The surface this nanobody covers lies on a Pseudomonadota lipid/polyisoprenoid-binding YceI-like domain-containing protein, and consists of β-strands and their connecting loops, with several methionines among them. All structures and binding effects here are computed rather than measured, so they may be mistaken.

Target: MAGFSGKWDMVTKSPMGAQSSTLDLQESGGSITGSTTSPMVGTLTLENGKASGRSATWTVKMTVPMPLTLDAQVTLDSDDTFAGTVKAGAFGSWPVTGKRAS

Starting nanobody: QVQLQESGGGLVQPGGSLRLSCAASGRTISDYAMSWFRQAPGKEREFVAVAGRSGSDTFYADSVQGRFTVSRDDAKNTVYLQMNSLKPEDTAVYYCAIMLPIGAGVAFDYWGQGTQVTVSS

Co-folded model of the target and the binder:
Amino acid sequence: MAGFSGKWDMVTKSPMGAQSSTLDLQESGGSITGSTTSPMVGTLTLENGKASGRSATWTVKMTVPMPLTLDAQVTLDSDDTFAGTVKAGAFGSWPVTGKRAS
Amino acid sequence: QVQLQESGGGLVQPGGSLRLSCAASGRTISDYAMSWFRQAPGKEREFVAVAGRSGSDTFYADSVQGRFTVSRDDAKNTVYLQMNSLKPEDTAVYYCAIMLPIGAGVAFDYWGQGTQVTVSS
Repeated sequence: MAGFSGKWDMVTKSPMGAQSSTLDLQESGGSITGSTTSPMVGTLTLENGKASGRSATWTVKMTVPMPLTLDAQVTLDSDDTFAGTVKAGAFGSWPVTGKRAS
Repeated sequence: QVQLQESGGGLVQPGGSLRLSCAASGRTISDYAMSWFRQAPGKEREFVAVAGRSGSDTFYADSVQGRFTVSRDDAKNTVYLQMNSLKPEDTAVYYCAIMLPIGAGVAFDYWGQGTQVTVSS
């Protein structure tokens, strides 16, 4: 239960309003695997996921409508919450928060 | 409440040039990457270009690379698409949109009404 494994509700704030997605993570041996799902883009698989202490990083690659690499960096605030950022290359970065889903 | 309005389309000969404008109202665009898409008859809307918040950070679809240039003037709240060496396959309605973060991905929304570009063969 501790760490990043499990299901999470993730929120991205934007000036146009909050956007929600889900995150299904499995942490083992300092590695993170899993997927993220949202209504607008469907399900995307995480790549290069790593955890160290209370922090984690992973990459998501989009191909439609354009190729784009998104890099996440998050840190646990508690056993059940995290905060961090997602960076979309040179096109911006945004804060994200997560809350364990059950 | 942001509204986007494209203009500058028209009829042009192959090899010609057009400059499209996308004026934003209701909200400043300085915090967003801004994009151009196009839709030809019977086809799905396809990505053309994106300008990051800094005007030097750009990305283009392969089909327009080297011919189209996206730029922005945040003081005028406007994004531009300079289209050179136009081809009949560039014929489409051109739309601008805002790039939005959604979870660990991005989406494009707040579409304008579009401006028609027709390149006669």

Numbering runs sequentially along each chain, not by an antibody scheme. Every substitution is in the binder, and each trial modifies the baseline, the best design so far.

Q: What does Asp57Glu/Ile102Pro, in CDR2 and CDR3, do?

A: The predicted effect is strongly negative. Asp57 originally meets target Ala90, and Ile102 lies against target Gln19, Met40 and Val41. The variant cannot be placed reliably; proline may sacrifice hydrophobic contact and constrain the loop.

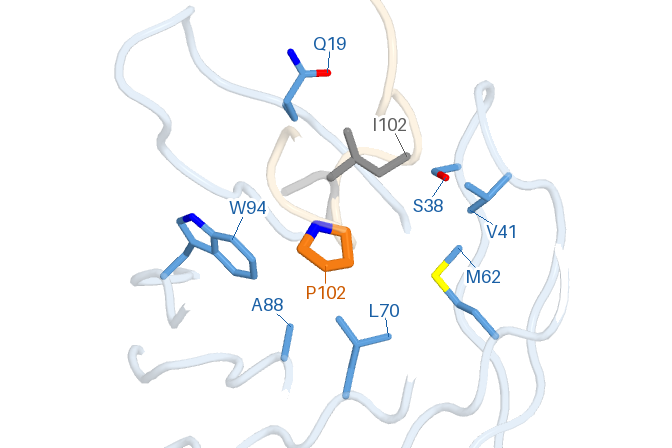
Ile102Pro overlaid on the earlier pose, with the old side chain gray, the new orange, and target residues including Gln19 and Val41 blue. Throughout, dashed lines are the polar contacts of just the one model drawn; the text goes by what most predictions agree on, which may be fewer bonds.

Q: How does Gly103Glu/Ala104Val, in CDR3, fare?

A: It is expected to reduce affinity. Gly103's backbone hydrogen-bonds to target Thr12, and Ala104 touches target Thr36. The new pose is uncertain, but extra bulk or charge may fit poorly here.

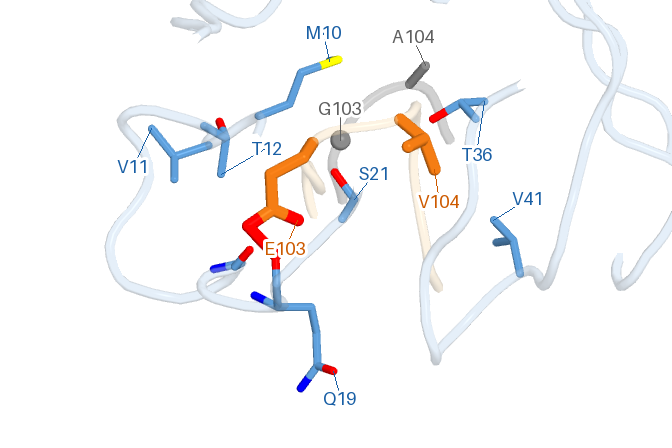
Gly103Glu/Ala104Val with target Thr12, Gln19 and Thr36.

Q: What about Pro101Leu/Tyr110Pro, also in CDR3?

A: This is predicted to be deleterious. Pro101 rests on target Thr12, Ser14 and Trp94, and Tyr110 on target Met16. Without a dependable new pose, contacts cannot explain the loss.

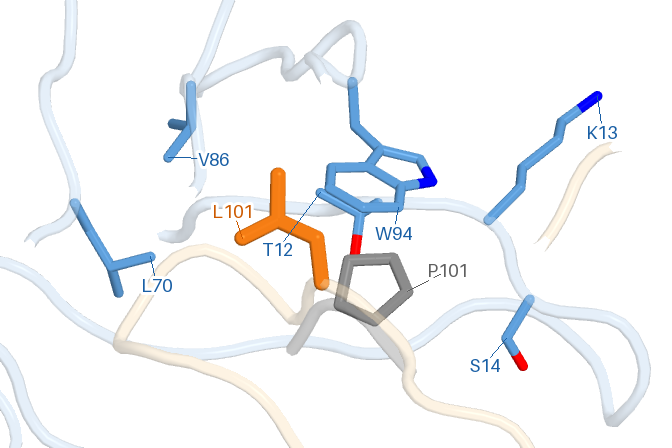
Pro101Leu with target Thr12, Ser14 and Trp94.

Q: What follows from Gly105Asn/Val106Ala in the same loop?

A: Affinity is expected to fall sharply. Gly105 grazes target Met62 and Leu70, while Val106 engages target Met62, Leu68 and Trp94. The variant's placement is unclear; asparagine may crowd a nonpolar spot while alanine underfills its neighbour.

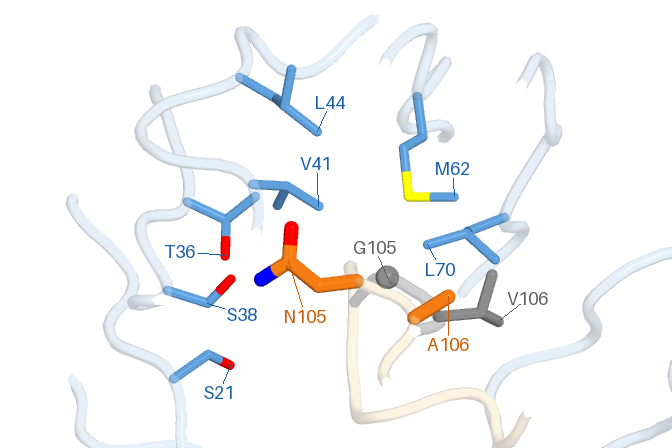
Gly105Asn/Val106Ala with target Val41, Met62 and Leu70.

Q: How does Phe59Tyr/Pro101Ile, in CDR2 and CDR3, compare?

A: The predicted effect is strongly positive, and this becomes the baseline. As the pose shifts, Ile101 reaches target Met62, Leu68, Leu70, Ala88 and Phe91 and makes a backbone hydrogen bond to target Trp94. Isoleucine plausibly suits this hydrophobic cluster, and it has the backbone NH that proline lacks. Tyr59 keeps target Met66 but loses Pro67.

Binder Asp31, Met99 and Leu100 gain target Pro15, Pro65 and Ser14 respectively, while binder Val2, Arg27 and Phe47 lose contacts. Neither substitution can take sole credit.

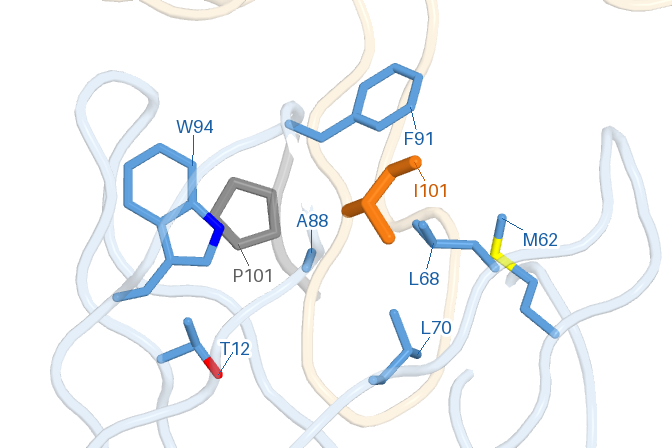
Pro101Ile with target Met62, Leu68, Phe91 and Trp94.

Q: What does Asp31Gly/Leu100His, in CDR1 and CDR3, do?

A: It is predicted to be highly deleterious. Asp31 touches target Pro15, and Leu100 contacts target Ser14, Met16, Gln19 and Trp94. No convincing pose emerges; histidine may be too polar beside methionine and tryptophan.

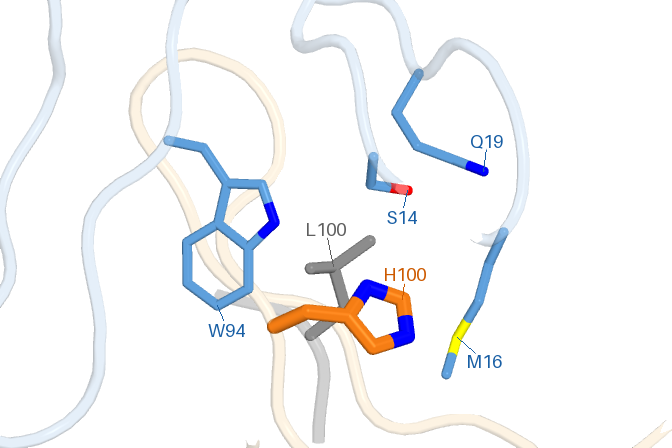
Leu100His with target Ser14, Met16, Gln19 and Trp94.

Q: What of Tyr59Phe/Gly105Ala, which removes a CDR2 hydroxyl and adds a CDR3 methyl?

A: The pair is expected to reduce affinity greatly. Phe59 adds target Pro67 and Phe91 to Met66, and Ala105, like glycine, only brushes target Val41, Leu44, Met62 and Leu70. The pose shifts, restoring contacts at binder Val2 and Arg27 but costing others at Ala33, Met99 and Leu100. These exchanges do not clearly explain so large a loss.

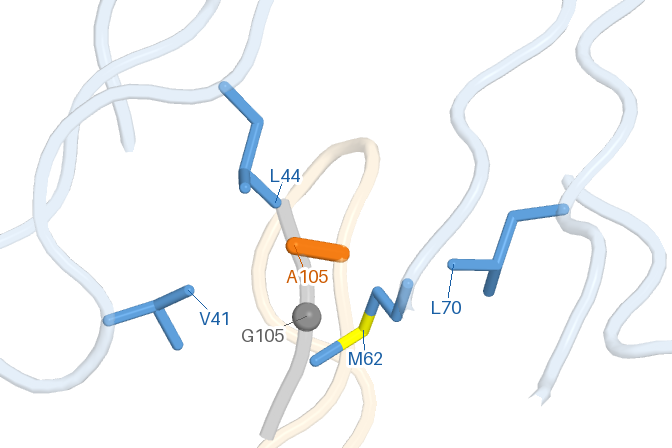
Gly105Ala with target Val41, Leu44, Met62 and Leu70.

Q: How does Gly52Leu/Tyr59Gln, in CDR2, fare?

A: The predicted effect is strongly negative. Gly52 just reaches target Ala90, and Tyr59 leans on target Met66. The new arrangement is unresolved, but leucine may lack room, and glutamine gives up an aromatic surface suited to methionine.

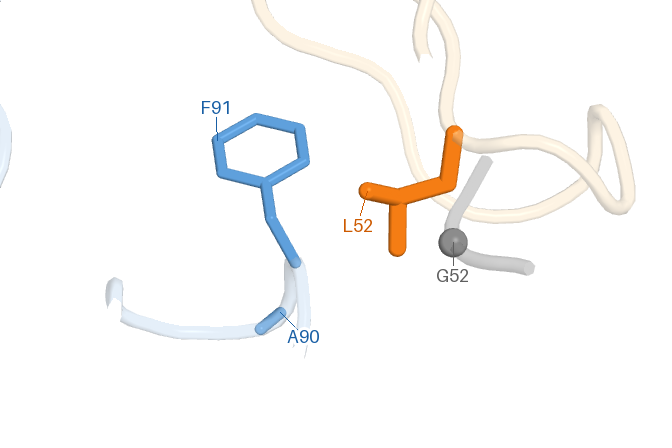
Gly52Leu with target Ala90 and Phe91.

Q: What happens with Ala104Gly/Ala107Leu in CDR3?

A: A large drop in affinity is predicted. Ala104's packing against target Thr36 gives way to glancing contacts, while Leu107 meets target Gln19 as alanine does. The shifted pose adds some contacts but separates binder Asp31 from target Pro15 and binder Met99 from target Pro65. Another glycine may leave the loop too flexible.

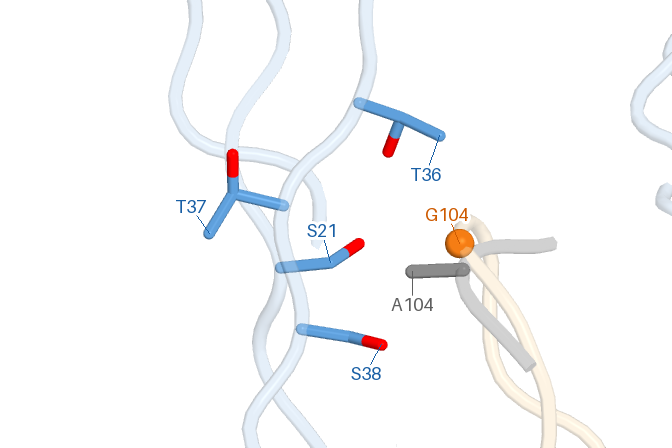
Ala104Gly with target Ser21, Thr36 and Ser38.

Q: What about Val50Ile/Gly103Ile, in CDR2 and CDR3?

A: It is predicted to be very deleterious. Val50 sits against target Ala90 and Phe91, and Gly103 skims target Thr36, Val60, Leu70 and Val86. The variant has no reliable pose, perhaps because the larger side chains do not fit.

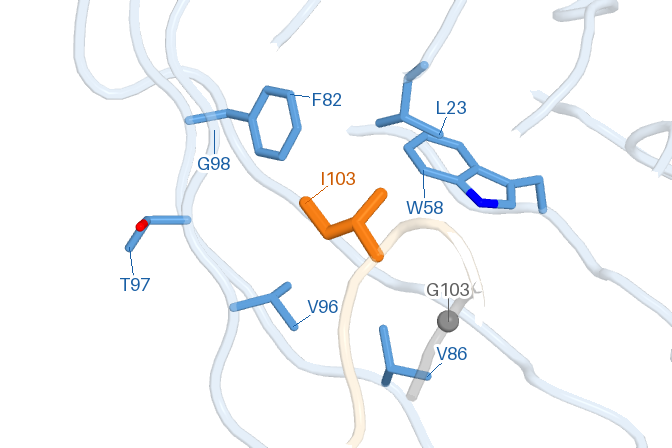
Gly103Ile with target Trp58, Phe82 and Val86.

Q: How does Ile101Leu/Val106Thr, which roughly preserves size in CDR3, compare?

A: Predicted affinity is much lower. Ile101 occupies the target's hydrophobic cluster, and Val106 now touches target Met62 and Pro65. The new contacts are uncertain; altered branching or an added hydroxyl could disturb this packing.

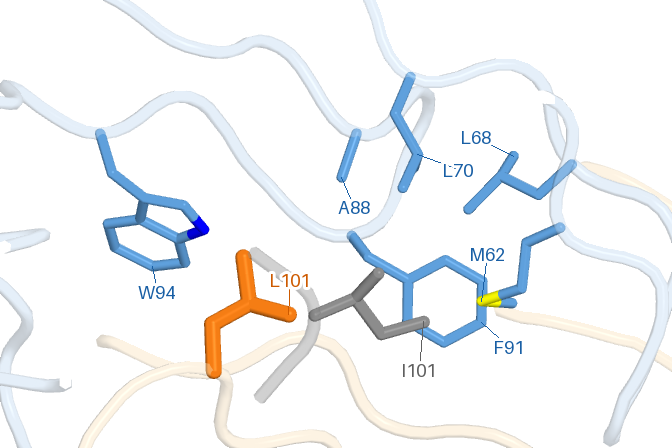
Ile101Leu overlaid on the earlier pose, with target Met62, Leu68 and Phe91.

Q: What does Tyr59His/Ala107Leu, in CDR2 and CDR3, do?

A: It is expected to enhance affinity and becomes the baseline. Leu107 trades alanine's contact with target Gln19 for Gly17, Ala18 and Met40, whereas His59 only grazes target Met66. Binder Ile102 gains target Lys13, Ala18 and Trp94, though binder Asp31 and Tyr32 leave target Pro15. Leucine's longer nonpolar reach may help. That would implicate Ala104Gly in the earlier pairing, but Ala107Leu is never tested alone.

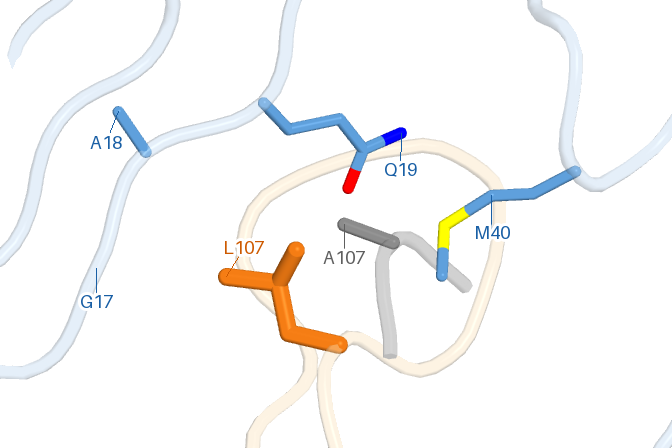
Ala107Leu with target Gly17, Ala18, Gln19 and Met40.

Q: What follows from His59Ile/Gly103Ser, again in CDR2 and CDR3?

A: The predicted effect is strongly negative. His59 has only light contact with target Met66, as does Gly103 with target Gln19, Met62 and Leu70. These contacts explain little, and the new pose is doubtful; the loop may need glycine's backbone freedom.

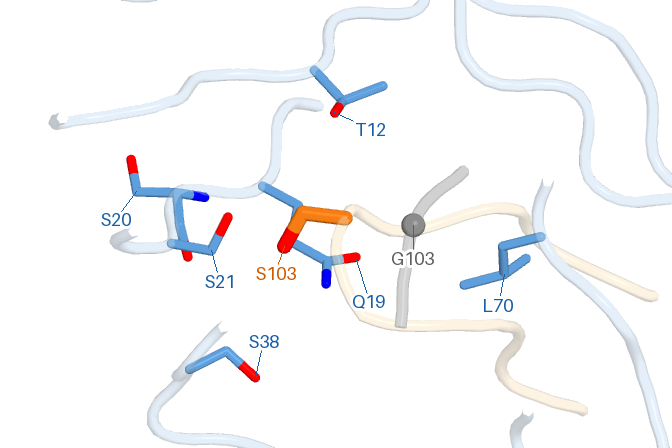
Gly103Ser overlaid on the earlier pose, with target Gln19, Ser21 and Leu70.

Q: How does Gly103Val/Ala104Asn, in CDR3, fare?

A: It is predicted to be highly deleterious. In the baseline, Ala104's backbone hydrogen-bonds to target Gln19. The variant sits differently, with Val103 against target Met10, Trp58, Phe82, Val86 and Val96, and Asn104 hydrogen-bonded to target Ser21, Thr36 and the Thr22 backbone. These contacts apparently fail to compensate for leaving the earlier arrangement.

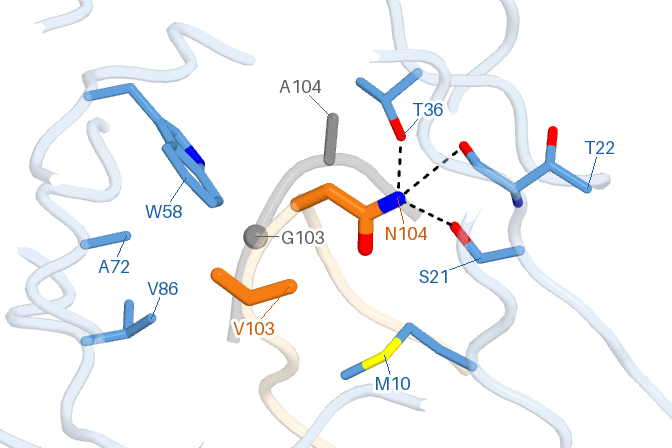
Gly103Val/Ala104Asn with target Ser21, Thr36 and Trp58, the old binder overlaid on the new pose.

Q: What about Ser35Asp/Leu107Arg, in CDR1 and CDR3?

A: Affinity is expected to drop steeply. Ser35 brushes target Phe91, and Leu107 covers target Gly17, Ala18 and Met40. No dependable pose results, possibly because both charges would face nonpolar surfaces.

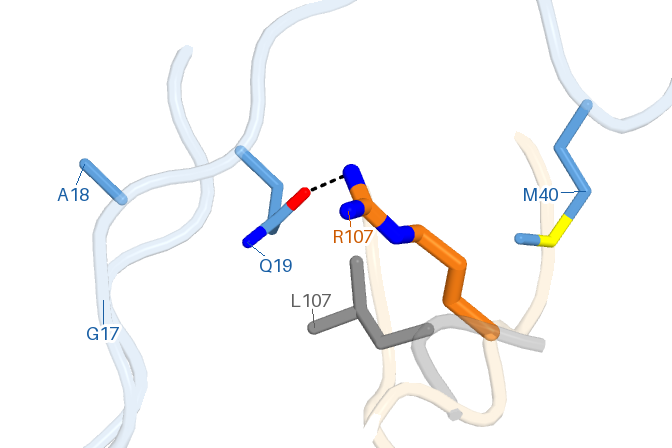
Leu107Arg with target Gly17, Ala18 and Met40.

Q: What does Ile101Leu/Gly103Ser do in CDR3?

A: It is expected to reduce affinity substantially. Ile101 fits against target Met62, Leu68 and Phe91, with Gly103 nearby. The variant's position is uncertain. Each substitution has already accompanied a loss, so either or both may be responsible.

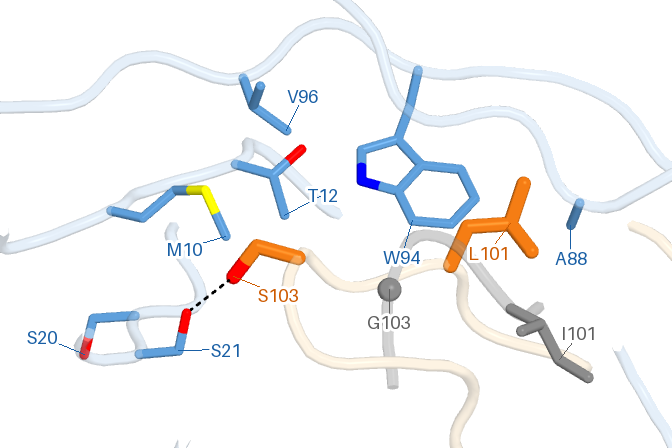
Ile101Leu/Gly103Ser with target Thr12, Ala88 and Trp94.

Q: How does Gly52Leu/Asp57Val, in CDR2, compare?

A: A strongly negative effect is predicted. Asp57 contacts target Ala90, which Gly52 also grazes. Leucine at 52 again accompanies an unreliable pose, suggesting crowding, although valine may contribute.

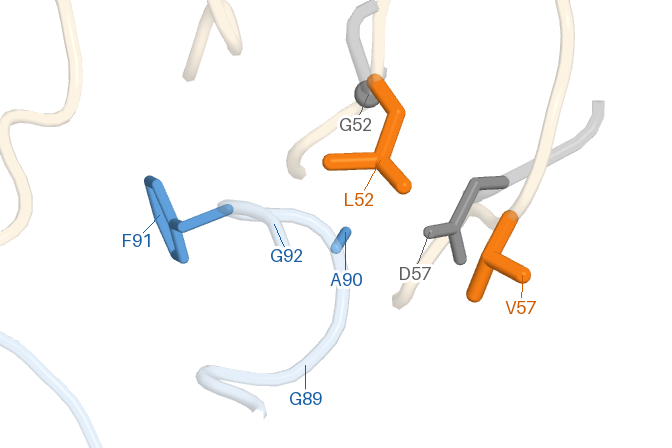
Gly52Leu/Asp57Val overlaid on the earlier pose, with target Ala90 and Phe91.

Q: What happens with Val50Thr/Gly105Leu, in CDR2 and CDR3?

A: The pair is predicted to be very deleterious. Val50 meets target Ala90 and Phe91, and Gly105 skims target Gln19, Val41 and Met62. The new pose is unclear; threonine may be too polar, or leucine too bulky.

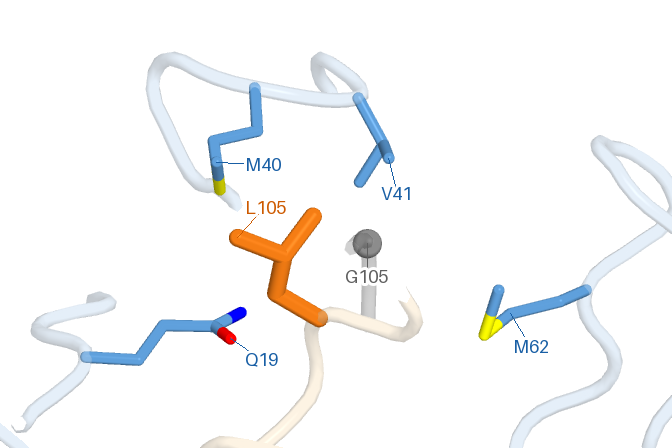
Gly105Leu overlaid on the earlier pose, with target Gln19, Val41 and Met62.

The best design carries Phe59His/Pro101Ile/Ala107Leu and is predicted to bind far better than the start, with a confidently modelled interface.

Final nanobody: QVQLQESGGGLVQPGGSLRLSCAASGRTISDYAMSWFRQAPGKEREFVAVAGRSGSDTHYADSVQGRFTVSRDDAKNTVYLQMNSLKPEDTAVYYCAIMLIIGAGVLFDYWGQGTQVTVSS

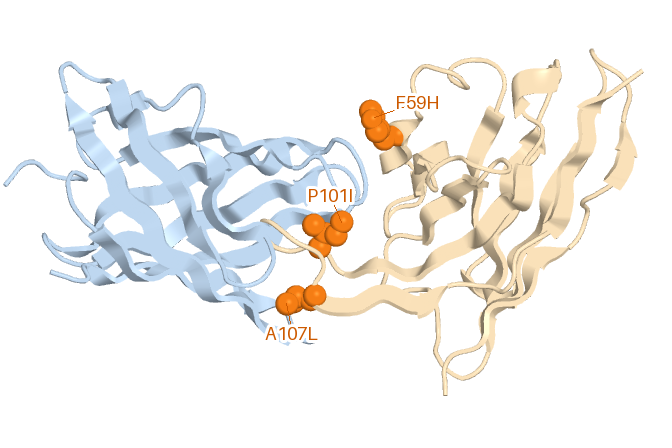
The final complex, with the target pale blue, the binder pale orange and side chains differing from the start as orange spheres.

The predictions favor a largely hydrophobic interface led by CDR3. Binder Ile101 supplies a branched side chain for target Met62, Leu68 and Phe91, plus a backbone hydrogen bond to target Trp94. Binder Leu100 and Ile102 also contact that tryptophan, binder Val106 meets target Pro65, and binder Leu107 reaches target Ala18 and Met40. Outside this loop, nonpolar binder Ala33 and Val50 cover target Phe91, while framework Phe37 and Phe47 meet target Pro65 and Met66. The preference at binder position 59 remains unsettled.

They also favor small binder residues at Gly52 and Gly103–Ala104–Gly105, where Ala104's backbone hydrogen-bonds to target Gln19. Because substitutions come in pairs, individual preferences are inferred. The predictions argue against enlarging those glycines, placing proline at 102 or leucine at 101, and adding polarity or charge at 50, 100, 106 or 107.